Designing an antibody against an HxlR family transcriptional regulator

The target is an HxlR family transcriptional regulator from Pseudomonadota, possibly a single domain of it: MEPGSIDTDWREDCAPRRTMEIFATKWTSMILHTLHAQHGGAARNGVLLRSLPGISKKMLVQTLREMEDSGLIDRHVESTVPPAVEYSLTPLGRRFVDLVETVYAWGRANADALDQLQARATSRRNR

The starting antibody Fv, with VH and VL each numbered sequentially, is: VH: EVQLVESGGGLVQPGGSLRLSCAASGFKISKEFIHWVRQAPGKGLEWLGEIVLDMLIFDYADSVKGRFTISADTSKNTAYLQMNSLRAEDTAVYYCARDSDETNSSELAYWGQGTLVTVSS VL: DIQMTQSPSSLSASVGDRVTITCRASQDIYKHLAWYQQKPGKAPKLLIYSSDKLQSGVPSRFSGSGSGTDFTLTISSLQPEDFATYYCQQYYSEPSTFGQGTKVEIK

Predicted complex (target, then binder):
């Protein structure tokens, strides 16, 4: 894609499409946000679990493994007794936090539209 | 293919100790949630705790916390339940179990056959 | 801790009957609920997971439903081999907990 132009040909594997993949599950973006906003960029498994209502422990573990594999977070073993695993944002992870914060800001500015979507979805399920 | 085999049960006096083993095959024990569950004679099921070794997760039910310790040895692909300060109410069949392959759920799809622990004078 | 209350504690039914067992959680567990069958001398066998999903190899006469705090296991047409004790389990929050069990006896 040339600089300054809009690509009108949609591709399966393009930078905009790959960027949107971090929202493929809600937990990746929520973990990035939670690490940044609540924990100064780092937290233990247990802290994250308590910060994310509705997530199962298995889902958290799997998501953290995927995020580590993707280079969004780093894993560290603390020398406490008992030892514990802590996760921290990488430089790449912090760049993605900026993206997540942009999406959240848009969501706040467009709450009325989002409320309409939810109301419509609820009405369709109840029929 | 996925198998769990418990061993190490037997008769032990109150205050004594016993170590149970859970030998796993068909998967790597270090990456899975391994659970211990017991069932007293004629009673229901009681979850005791879990381990996810590569995440250093060790969780215990209040009834056994401080007395029981879950560990694992990756070279033997085996989990252990170390039981100390045993009491008569610890008499039960002890199972190890693994959760399912499903990403979003933690139901116990794979169970060992169980090993009996009897705590009596 | 999340308490799981099963009812009834036991029931007797005839072959062919529709059997319903309920399980109530002391707080919202979403759909993180499993059902197990246990026969004497055997390990529990998973029947239903995620409240309503049938485990592979389990007969279709077994079904589950519910979300939040109220859950149901149904056997649409009871068979002689269904004599067993049934347990629900929540796996939403530690400690994971089981219901007290429901013994199903065939008349």
């Amino acid at each position: 894609m040339e600089p300054g132009s809009i690509d009108t040909d949609w591709r399966e594997d393009c930078a905009p499409r790959r960027t949107m993949e971090i929202f493929a599950t809600k937990w990746t973006s929520m973990i990035l946000h939670t690490l940044h906003a609540q924990h100064g960029g780092a937290a233990r498994n247990g802290v994250l679990l308590r910060s994310l209502p509705g997530i199962s422990k298995k889902m958290l573990v799997q998501t953290l493994r995927e995020m580590e594999d993707s280079g969004l977070i780093d894993r560290h073993v603390e020398s406490t007794v008992p030892p514990a695993v802590e996760y921290s944002l990488t430089p790449l992870g912090r760049r993605f936090v900026d993206l997540v914060e942009t999406v959240y800001a848009w969501g706040r500015a467009n709450a009325d539209a989002l409320d309409q979507l939810q109301a419509r979805a609820t009405s369709r399920r109840n029929r | 293919e996925v198998q769990l085999v418990e061993s190490g049960g037997g008769l032990v006096q109150p205050g004594g100790s016993l170590r149970l083993s859970c030998a796993a095959s068909g998967f790597k024990i270090s990456k899975e949630f391994i659970h211990w569950v017991r069932q007293a004679p004629g009673k229901g099921l009681e979850w005791l705790g879990e381990i996810v070794l590569d995440m250093l997760i060790f969780d215990y039910a209040d009834s056994v916390k401080g007395r029981f310790t879950i560990s694992a040895d990756t070279s033997k692909n085996t989990a252990y339940l170390q039981m100390n300060s045993l009491r008569a109410e610890d008499t039960a069949v002890y199972y190890c179990a693994r959760d399912s392959d499903e990403t979003n759920s933690s139901e116990l799809a794979y169970w060992g056959q169980g090993t009996l622990v009897t705590v009596s004078s | 801790d999340i308490q799981m209350t099963q009812s009834p504690s036991s029931l007797s039914a005839s072959v062919g009957d529709r059997v319903t067992i309920t399980c109530r959680a002391s707080q919202d567990i979403y759909k993180h609920l499993a059902w197990y069958q246990q026969k004497p001398g055997k390990a529990p066998k998973l029947l239903i997971y995620s409240s309503d999903k049938l485990q592979s190899g389990v007969p279709s006469r077994f079904s589950g439903s519910g979300s939040g705090t109220d859950f149901t296991l149904t056997i649409s047409s009871l068979q002689p081999e269904d004599f067993a004790t049934y347990y629900c389990q929540q796996y939403y929050s530690e400690p994971s907990t089981f219901g007290q069990g429901t013994k199903v006896e065939i008349k």

All structures here are predicted, and every binding outcome is computed from them rather than measured.

Problem 1. VH Ile57 rests against the target's Lys57, and VH Ser105 makes a backbone hydrogen bond with its Lys58. Consider VH Ile57Asp/Ser105Glu. Does it raise, lower, or preserve predicted binding?

Solution. It roughly preserves it, so the starting design remains the baseline. VH Asp57 gains a salt bridge to target Lys57 and a hydrogen bond to Asn45, but VH Glu105 only grazes the target, and several backbone hydrogen bonds disappear. Gains and losses probably cancel.

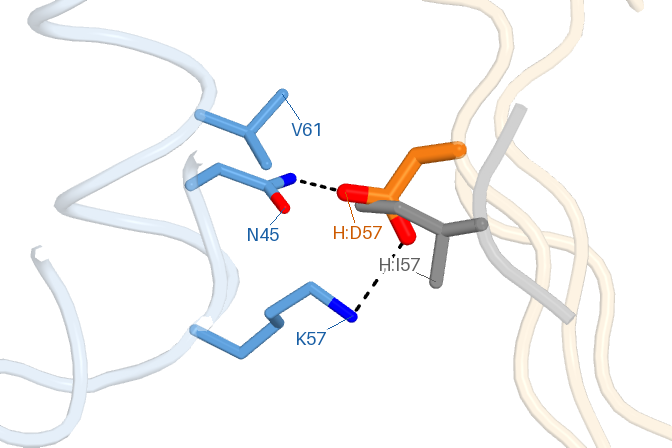
VH Ile57Asp with the old side chain in gray, the new in orange, and target Asn45, Lys57 and Val61 in blue. Each close-up shows one of several predicted models, with close polar atoms joined by dashes; the text counts only contacts that most of the models share.

Problem 2. VH Glu50 forms a salt bridge with target Lys57, while VH Leu108 has no lasting target contact. Does VH Glu50Asp/Leu108Ile weaken or strengthen predicted binding?

Solution. It strengthens it, and both mutations enter the baseline. VH Asp50 keeps the bridge and VH Ile108 stays off the target, so the contacts do not explain the gain. A shorter acid may hold the lysine with less flexibility, but either mutation could be responsible.

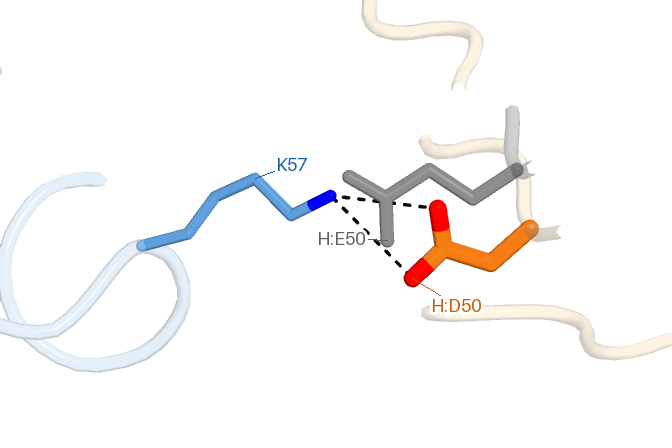
VH Glu50Asp beside target Lys57.

Problem 3. VH Met55 packs against target Val61 and Tyr87 and has a backbone hydrogen bond with Asn45. VH Leu56 lies on target Pro83, Ala84 and Val85. Briefly: VH Met55Ile/Leu56Phe and predicted binding?

Solution. The pair impairs it. VH Ile55 keeps only target Val61, while VH Phe56 covers Val77, Pro83 and Val85. The shorter, branched isoleucine seems to lack methionine's reach, though the bulky ring may also fit poorly.

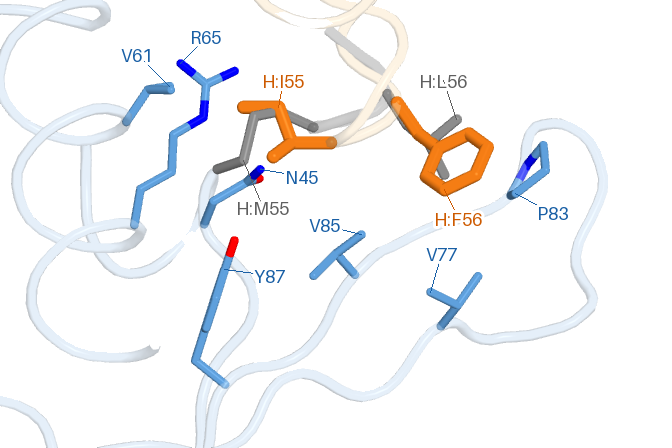
VH Met55Ile/Leu56Phe among target Asn45, Val61, Val77, Pro83, Val85 and Tyr87.

Problem 4. VH Asp59 forms a salt bridge with target Lys57, and VH Glu102 has a backbone hydrogen bond with target Lys58. Is the VH Asp59Glu/Glu102Tyr variant a stronger predicted binder than the baseline?

Solution. No, it is predicted to be weaker. VH Tyr102 keeps the backbone bond, but VH Glu59 hardly reaches the lysine. An extra methylene probably misplaces that charge, and removing an acid at VH 102 may add to the cost.

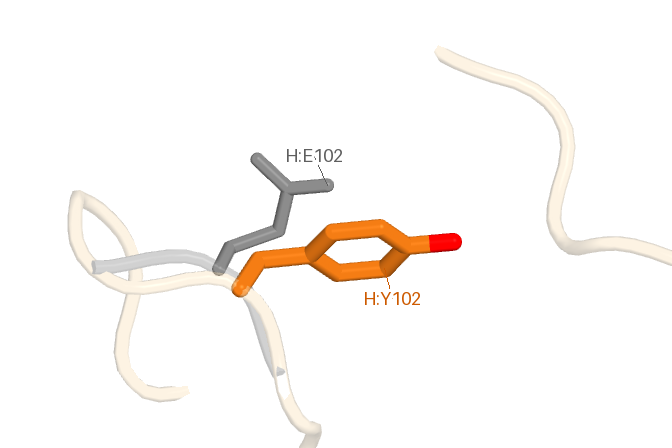
VH Glu102Tyr, with no target residue near enough to draw.

Problem 5. VH Lys31 has a backbone hydrogen bond with target Arg65, and VH Asp59 pairs with target Lys57. Hypothetically, would VH Lys31His/Asp59Glu make predicted binding worse or better?

Solution. Far worse. The variant cannot be placed reliably on the target, so there are no contacts to interpret. VH Asp59Glu has now appeared in two setbacks, which casts suspicion on it without clearing the histidine.

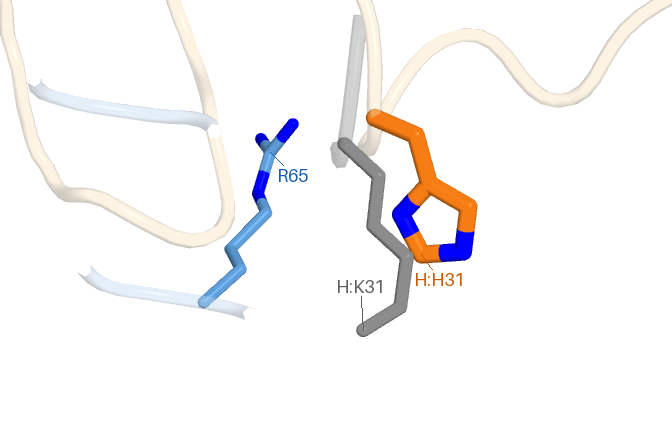
VH Lys31His near target Arg65.

Problem 6. VH Asp99 both packs against target Lys58 and forms a salt bridge with it, while VH Lys31 has its backbone bond with target Arg65. Consider VH Lys31Gly/Asp99Glu. Does it raise, lower, or preserve predicted binding?

Solution. It lowers it. VH Gly31 keeps the backbone bond, and VH Glu99 keeps the bridge but loses the packing. The longer acid may sit less snugly, or glycine may loosen CDR-H1.

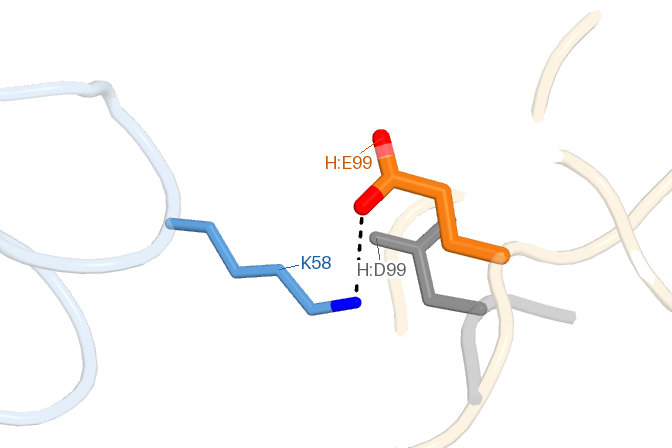
VH Asp99Glu beside target Lys58.

Problem 7. VH Asp54 has a salt bridge with target Arg65 and a backbone hydrogen bond with Arg75. VH Ser100 has a backbone bond with target Lys58. Does VH Asp54Tyr/Ser100Asp weaken or strengthen predicted binding?

Solution. It weakens it. VH Tyr54 touches target Val61, Leu64, Arg65, Glu68, Arg75 and Tyr87, and VH Asp100 keeps its backbone bond. However, the Arg65 bridge is gone, and VH Glu102 and Ser105 lose their bonds to target Lys58. The new contacts apparently fail to offset these losses.

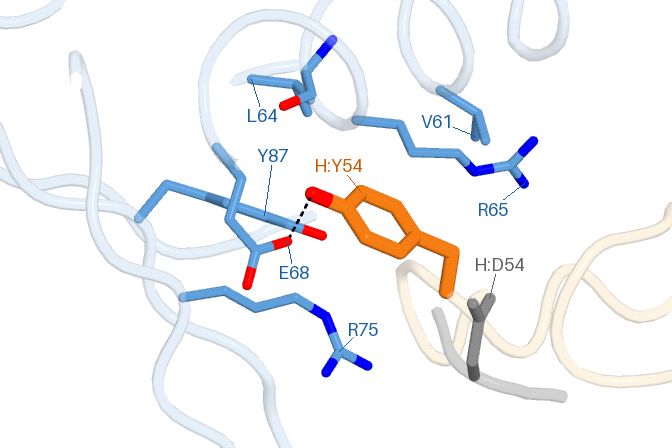
VH Asp54Tyr among target Val61, Leu64, Arg65, Glu68, Arg75 and Tyr87.

Problem 8. VH Met55 contacts target Asn45, Val61 and Tyr87, and VH Asn104 rests on target Met59. Briefly: VH Met55Glu/Asn104Asp and predicted binding?

Solution. The pair improves it and joins the baseline. VH Glu55 keeps the Asn45 and Val61 contacts and takes over the salt bridge to target Arg65 from VH Asp54. VH Asp104 still rests on target Met59. Glutamate plausibly offers methionine's reach with a charged tip, although either added acid could help on this basic surface.

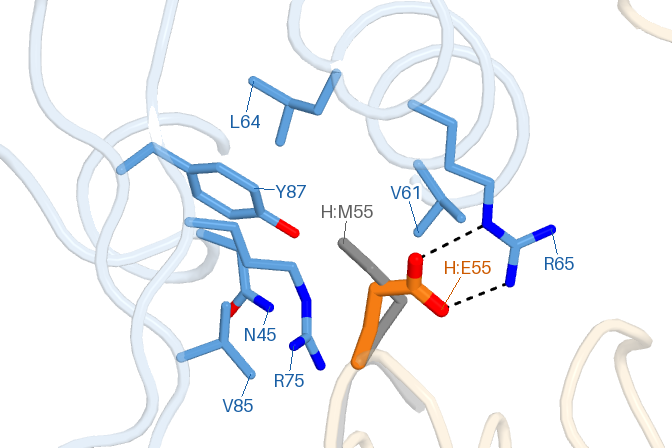
VH Met55Glu among target Asn45, Val61, Arg65, Arg75 and Tyr87.

Problem 9. VH Asp54 now has only its backbone bond with target Arg75, and VH Asp59 still pairs with target Lys57. Is the VH Asp54Tyr/Asp59Thr variant a stronger predicted binder than the baseline?

Solution. No, it is about equivalent in the prediction, and the baseline stands. VH Tyr54 keeps the backbone bond, packs against target Arg75 and hydrogen bonds to Glu68. VH Thr59 replaces the salt bridge with a hydrogen bond. A short polar residue may suffice there, or the tyrosine may compensate for a loss.

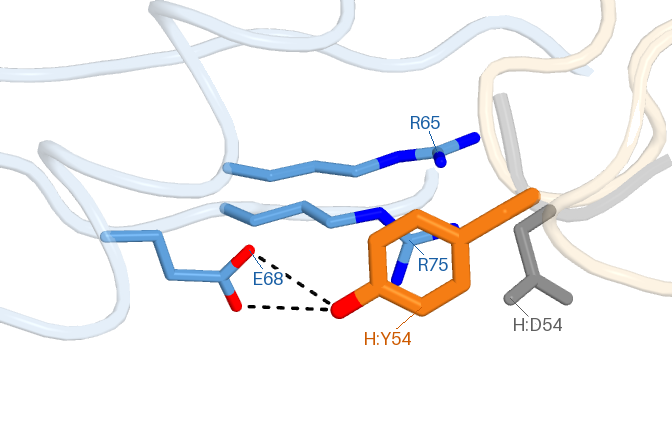
VH Asp54Tyr near target Arg65, Glu68 and Arg75.

Problem 10. VH Leu56 covers target Pro83, Ala84 and Val85, while VL Ser93 makes no consistent contact. Hypothetically, would VH Leu56Gly/VL Ser93Gly make predicted binding worse or better?

Solution. Worse. VH Gly56 only brushes the patch, VL Gly93 stays clear of the target, and VH Ile57 leaves target Lys57. Lost hydrophobic burial is the likely cost, though two glycines could also make the loops floppier.

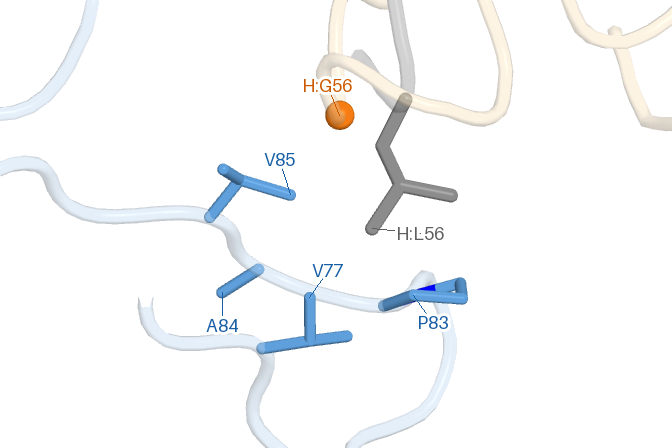
VH Leu56Gly near target Val77, Pro83, Ala84 and Val85.

Problem 11. VH Ser106 only skims target Lys58, and VL His32 has no stable contact. Consider VH Ser106Asp/VL His32Asn. Does it raise, lower, or preserve predicted binding?

Solution. It lowers it. VH Asp106 packs against the lysine without forming a salt bridge, and VL Asn32 makes no stable contact either. The contacts leave the decline unexplained, but an acid near a lysine evidently guarantees nothing.

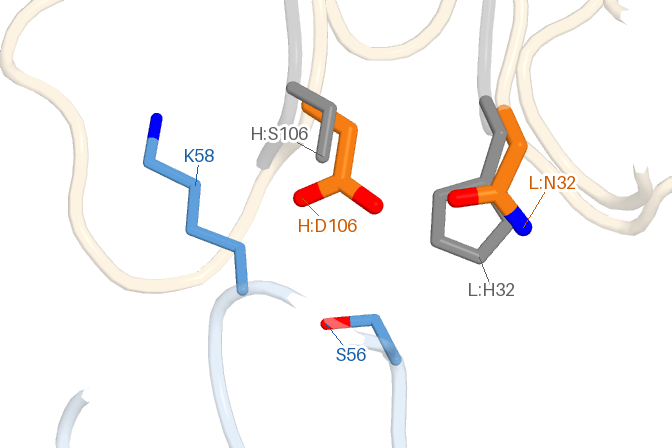
VH Ser106Asp/VL His32Asn near target Ser56 and Lys58.

Problem 12. VH Phe33 packs against target Lys57, Lys58 and Val61, and VH Leu56 against target Pro83, Ala84 and Val85. Does VH Phe33Trp/Leu56Val weaken or strengthen predicted binding?

Solution. It weakens it. VH Trp33 keeps the same partners, and VH Val56 touches target Val77, Pro83 and Val85. Yet VH Asp50 loses its salt bridge, and VH Lys31 and Asp54 lose their backbone bonds. The larger ring may displace its neighbors, or the shorter valine may shift CDR-H2.

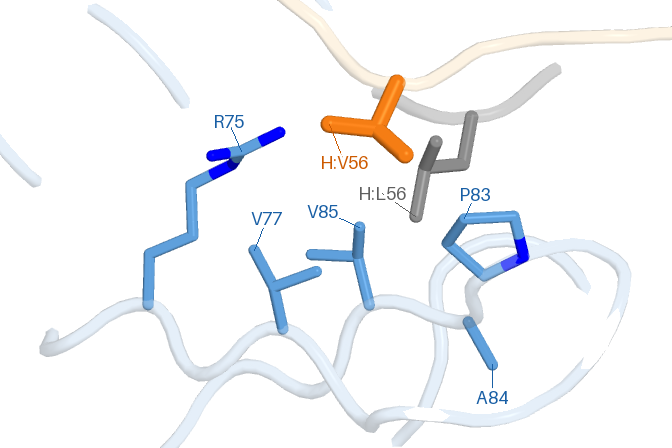
VH Leu56Val near target Arg75, Val77, Pro83, Ala84 and Val85.

Problem 13. VH Asp54 and Ser100 make backbone hydrogen bonds with target Arg75 and Lys58, respectively. Briefly: VH Asp54Asn/Ser100Ala and predicted binding?

Solution. There is no clear effect, so the baseline is unchanged. Both bonds survive, and only the packing of VH Thr103 on target Gln62 is lost. Bonds made through the backbone can probably tolerate such modest side-chain changes.

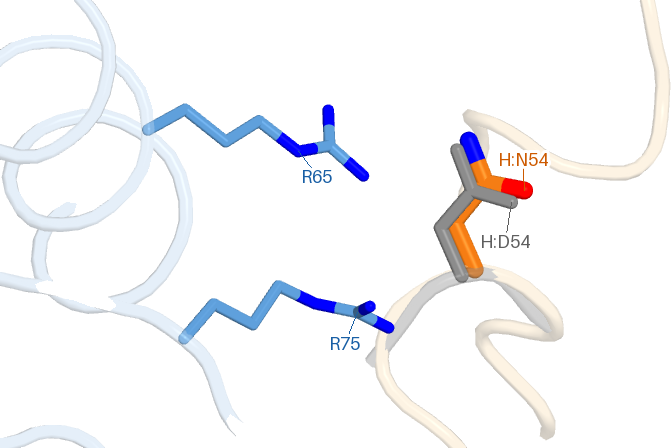
VH Asp54Asn near target Arg65 and Arg75.

Problem 14. VH Ile57 and VL Glu94 both pack against target Lys57, and the glutamate also forms a salt bridge with it. Is the VH Ile57His/VL Glu94Asp variant a stronger predicted binder than the baseline?

Solution. No, it is predicted to be much weaker. VL Asp94 keeps its contacts, but VH His57 scarcely meets the lysine, and VH Asp59 and Asp99 lose their bridges to target Lys57 and Lys58. New VL contacts with target Gly54 suggest that the binder has shifted, disturbing its grip on both lysines.

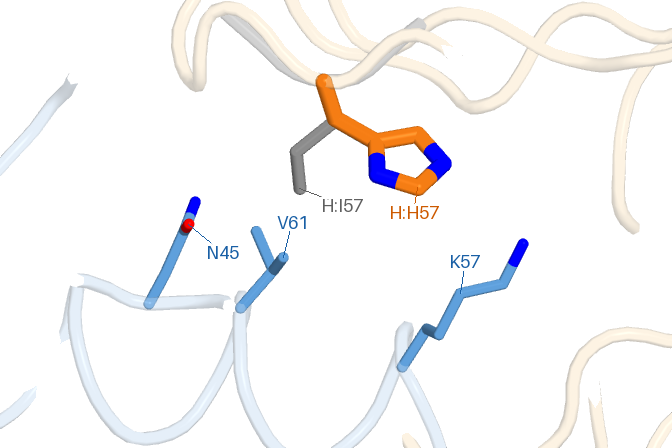
VH Ile57His near target Asn45, Lys57 and Val61.

Problem 15. VH Asp59 pairs with target Lys57, and VH Ser100 has its backbone bond with target Lys58. Hypothetically, would VH Asp59Leu/Ser100Asp make predicted binding worse or better?

Solution. Far worse, with no dependable bound arrangement. Unlike threonine, leucine offers the lysine no polar partner, which may explain the drop. VH Ser100Asp also featured in the setback of round 7, so it may share the blame.

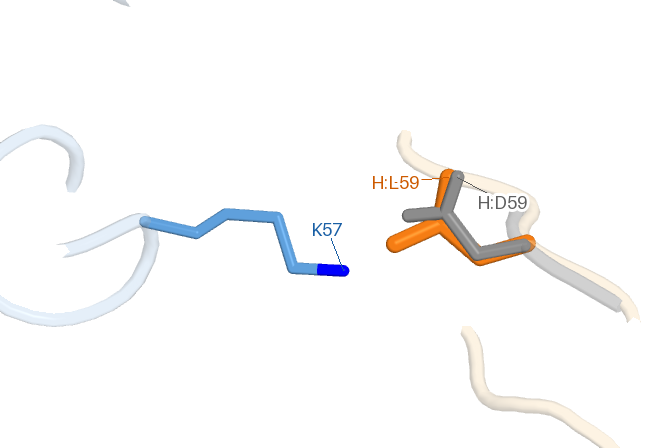
VH Asp59Leu laid onto the earlier design's pose, beside target Lys57.

Problem 16. Neither VH Phe58 nor VL Pro95 holds a lasting contact with the target. Consider VH Phe58Ile/VL Pro95Thr. Does it raise, lower, or preserve predicted binding?

Solution. It raises it, and both mutations enter the baseline. The new residues also stay off the target, but VH Asp104 gains a backbone bond with target Ser56, and VL Tyr30 settles on target Pro53 and Gly54, while a few VH contacts lapse. The effect is presumably indirect, perhaps through reshaping CDR-H2 or CDR-L3.

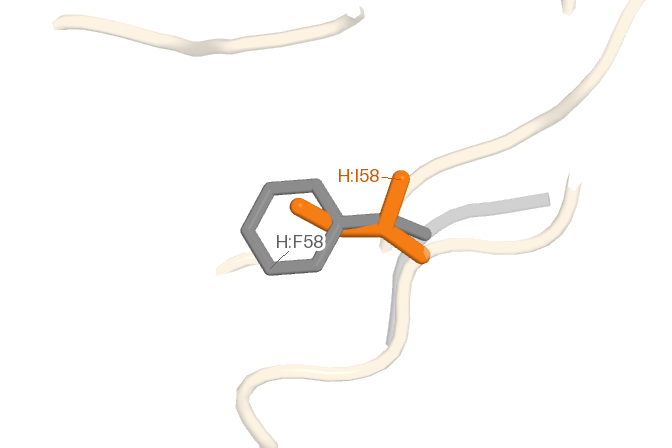
VH Phe58Ile, with no target residue near enough to draw.

Problem 17. VH Thr103 lightly touches target Lys58, Met59 and Gln62. VL Tyr92 packs against target Gly54 and hydrogen bonds to its backbone. Does VH Thr103Ile/VL Tyr92Ile weaken or strengthen predicted binding?

Solution. Neither; it holds about steady, and the baseline stays. VH Ile103 packs against target Gln62, while VL Ile92 keeps its packing but loses the hydrogen bond. The two changes may offset each other.

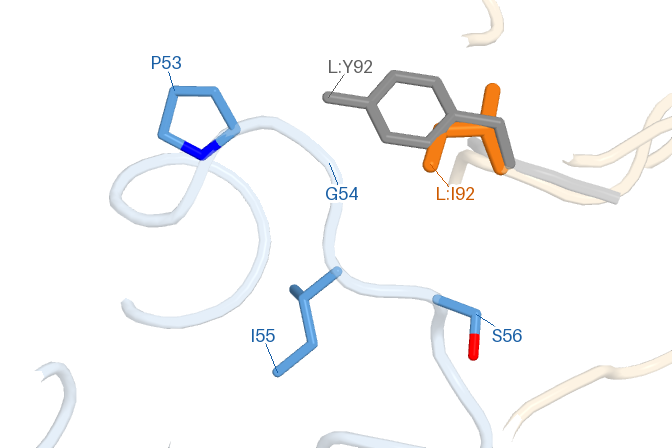
VL Tyr92Ile near target Pro53, Gly54, Ile55 and Ser56.

The best design comes from round 16 and carries VH Glu50Asp/Met55Glu/Phe58Ile/Asn104Asp/Leu108Ile and VL Pro95Thr. It is predicted to bind far better than the start, with moderate confidence in the modelled interface. Its sequence is: VH: EVQLVESGGGLVQPGGSLRLSCAASGFKISKEFIHWVRQAPGKGLEWLGDIVLDELIIDYADSVKGRFTISADTSKNTAYLQMNSLRAEDTAVYYCARDSDETDSSEIAYWGQGTLVTVSS VL: DIQMTQSPSSLSASVGDRVTITCRASQDIYKHLAWYQQKPGKAPKLLIYSSDKLQSGVPSRFSGSGSGTDFTLTISSLQPEDFATYYCQQYYSETSTFGQGTKVEIK

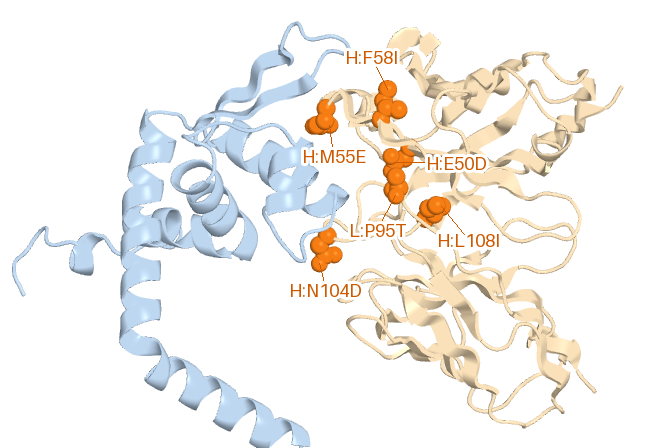
The final complex, with the target pale blue, the binder pale orange, and side chains that differ from the start as orange spheres.

The predictions favor a binder built around the target's Lys57 and Lys58, although every mutation was tested in a pair and single-position preferences remain inferences. Target Lys57 is best met by short acids at VH 50 and 59, with threonine a possible alternative at 59. Target Lys58 is held by VH Asp99 and CDR-H3 backbone bonds, and VH Phe33 packs against both lysines. A long acid at VH 55 crosses target Val61 to reach Arg65 and Arg75, while leucine at VH 56 covers target Val77, Pro83 and Val85. On the VL side, Glu94 pairs with target Arg50, and Tyr30, His32 and Tyr92 meet the loop from Pro53 to Ser56.

The predictions disfavor variants with glutamate or leucine at VH 59, aspartate at VH 100, or a larger or smaller residue at VH 56, along with the pairs that broke salt bridges to the lysines. They reward well-placed negative charge more than extra acids or contacts as such, and they suggest that neighboring residues can help without touching the target.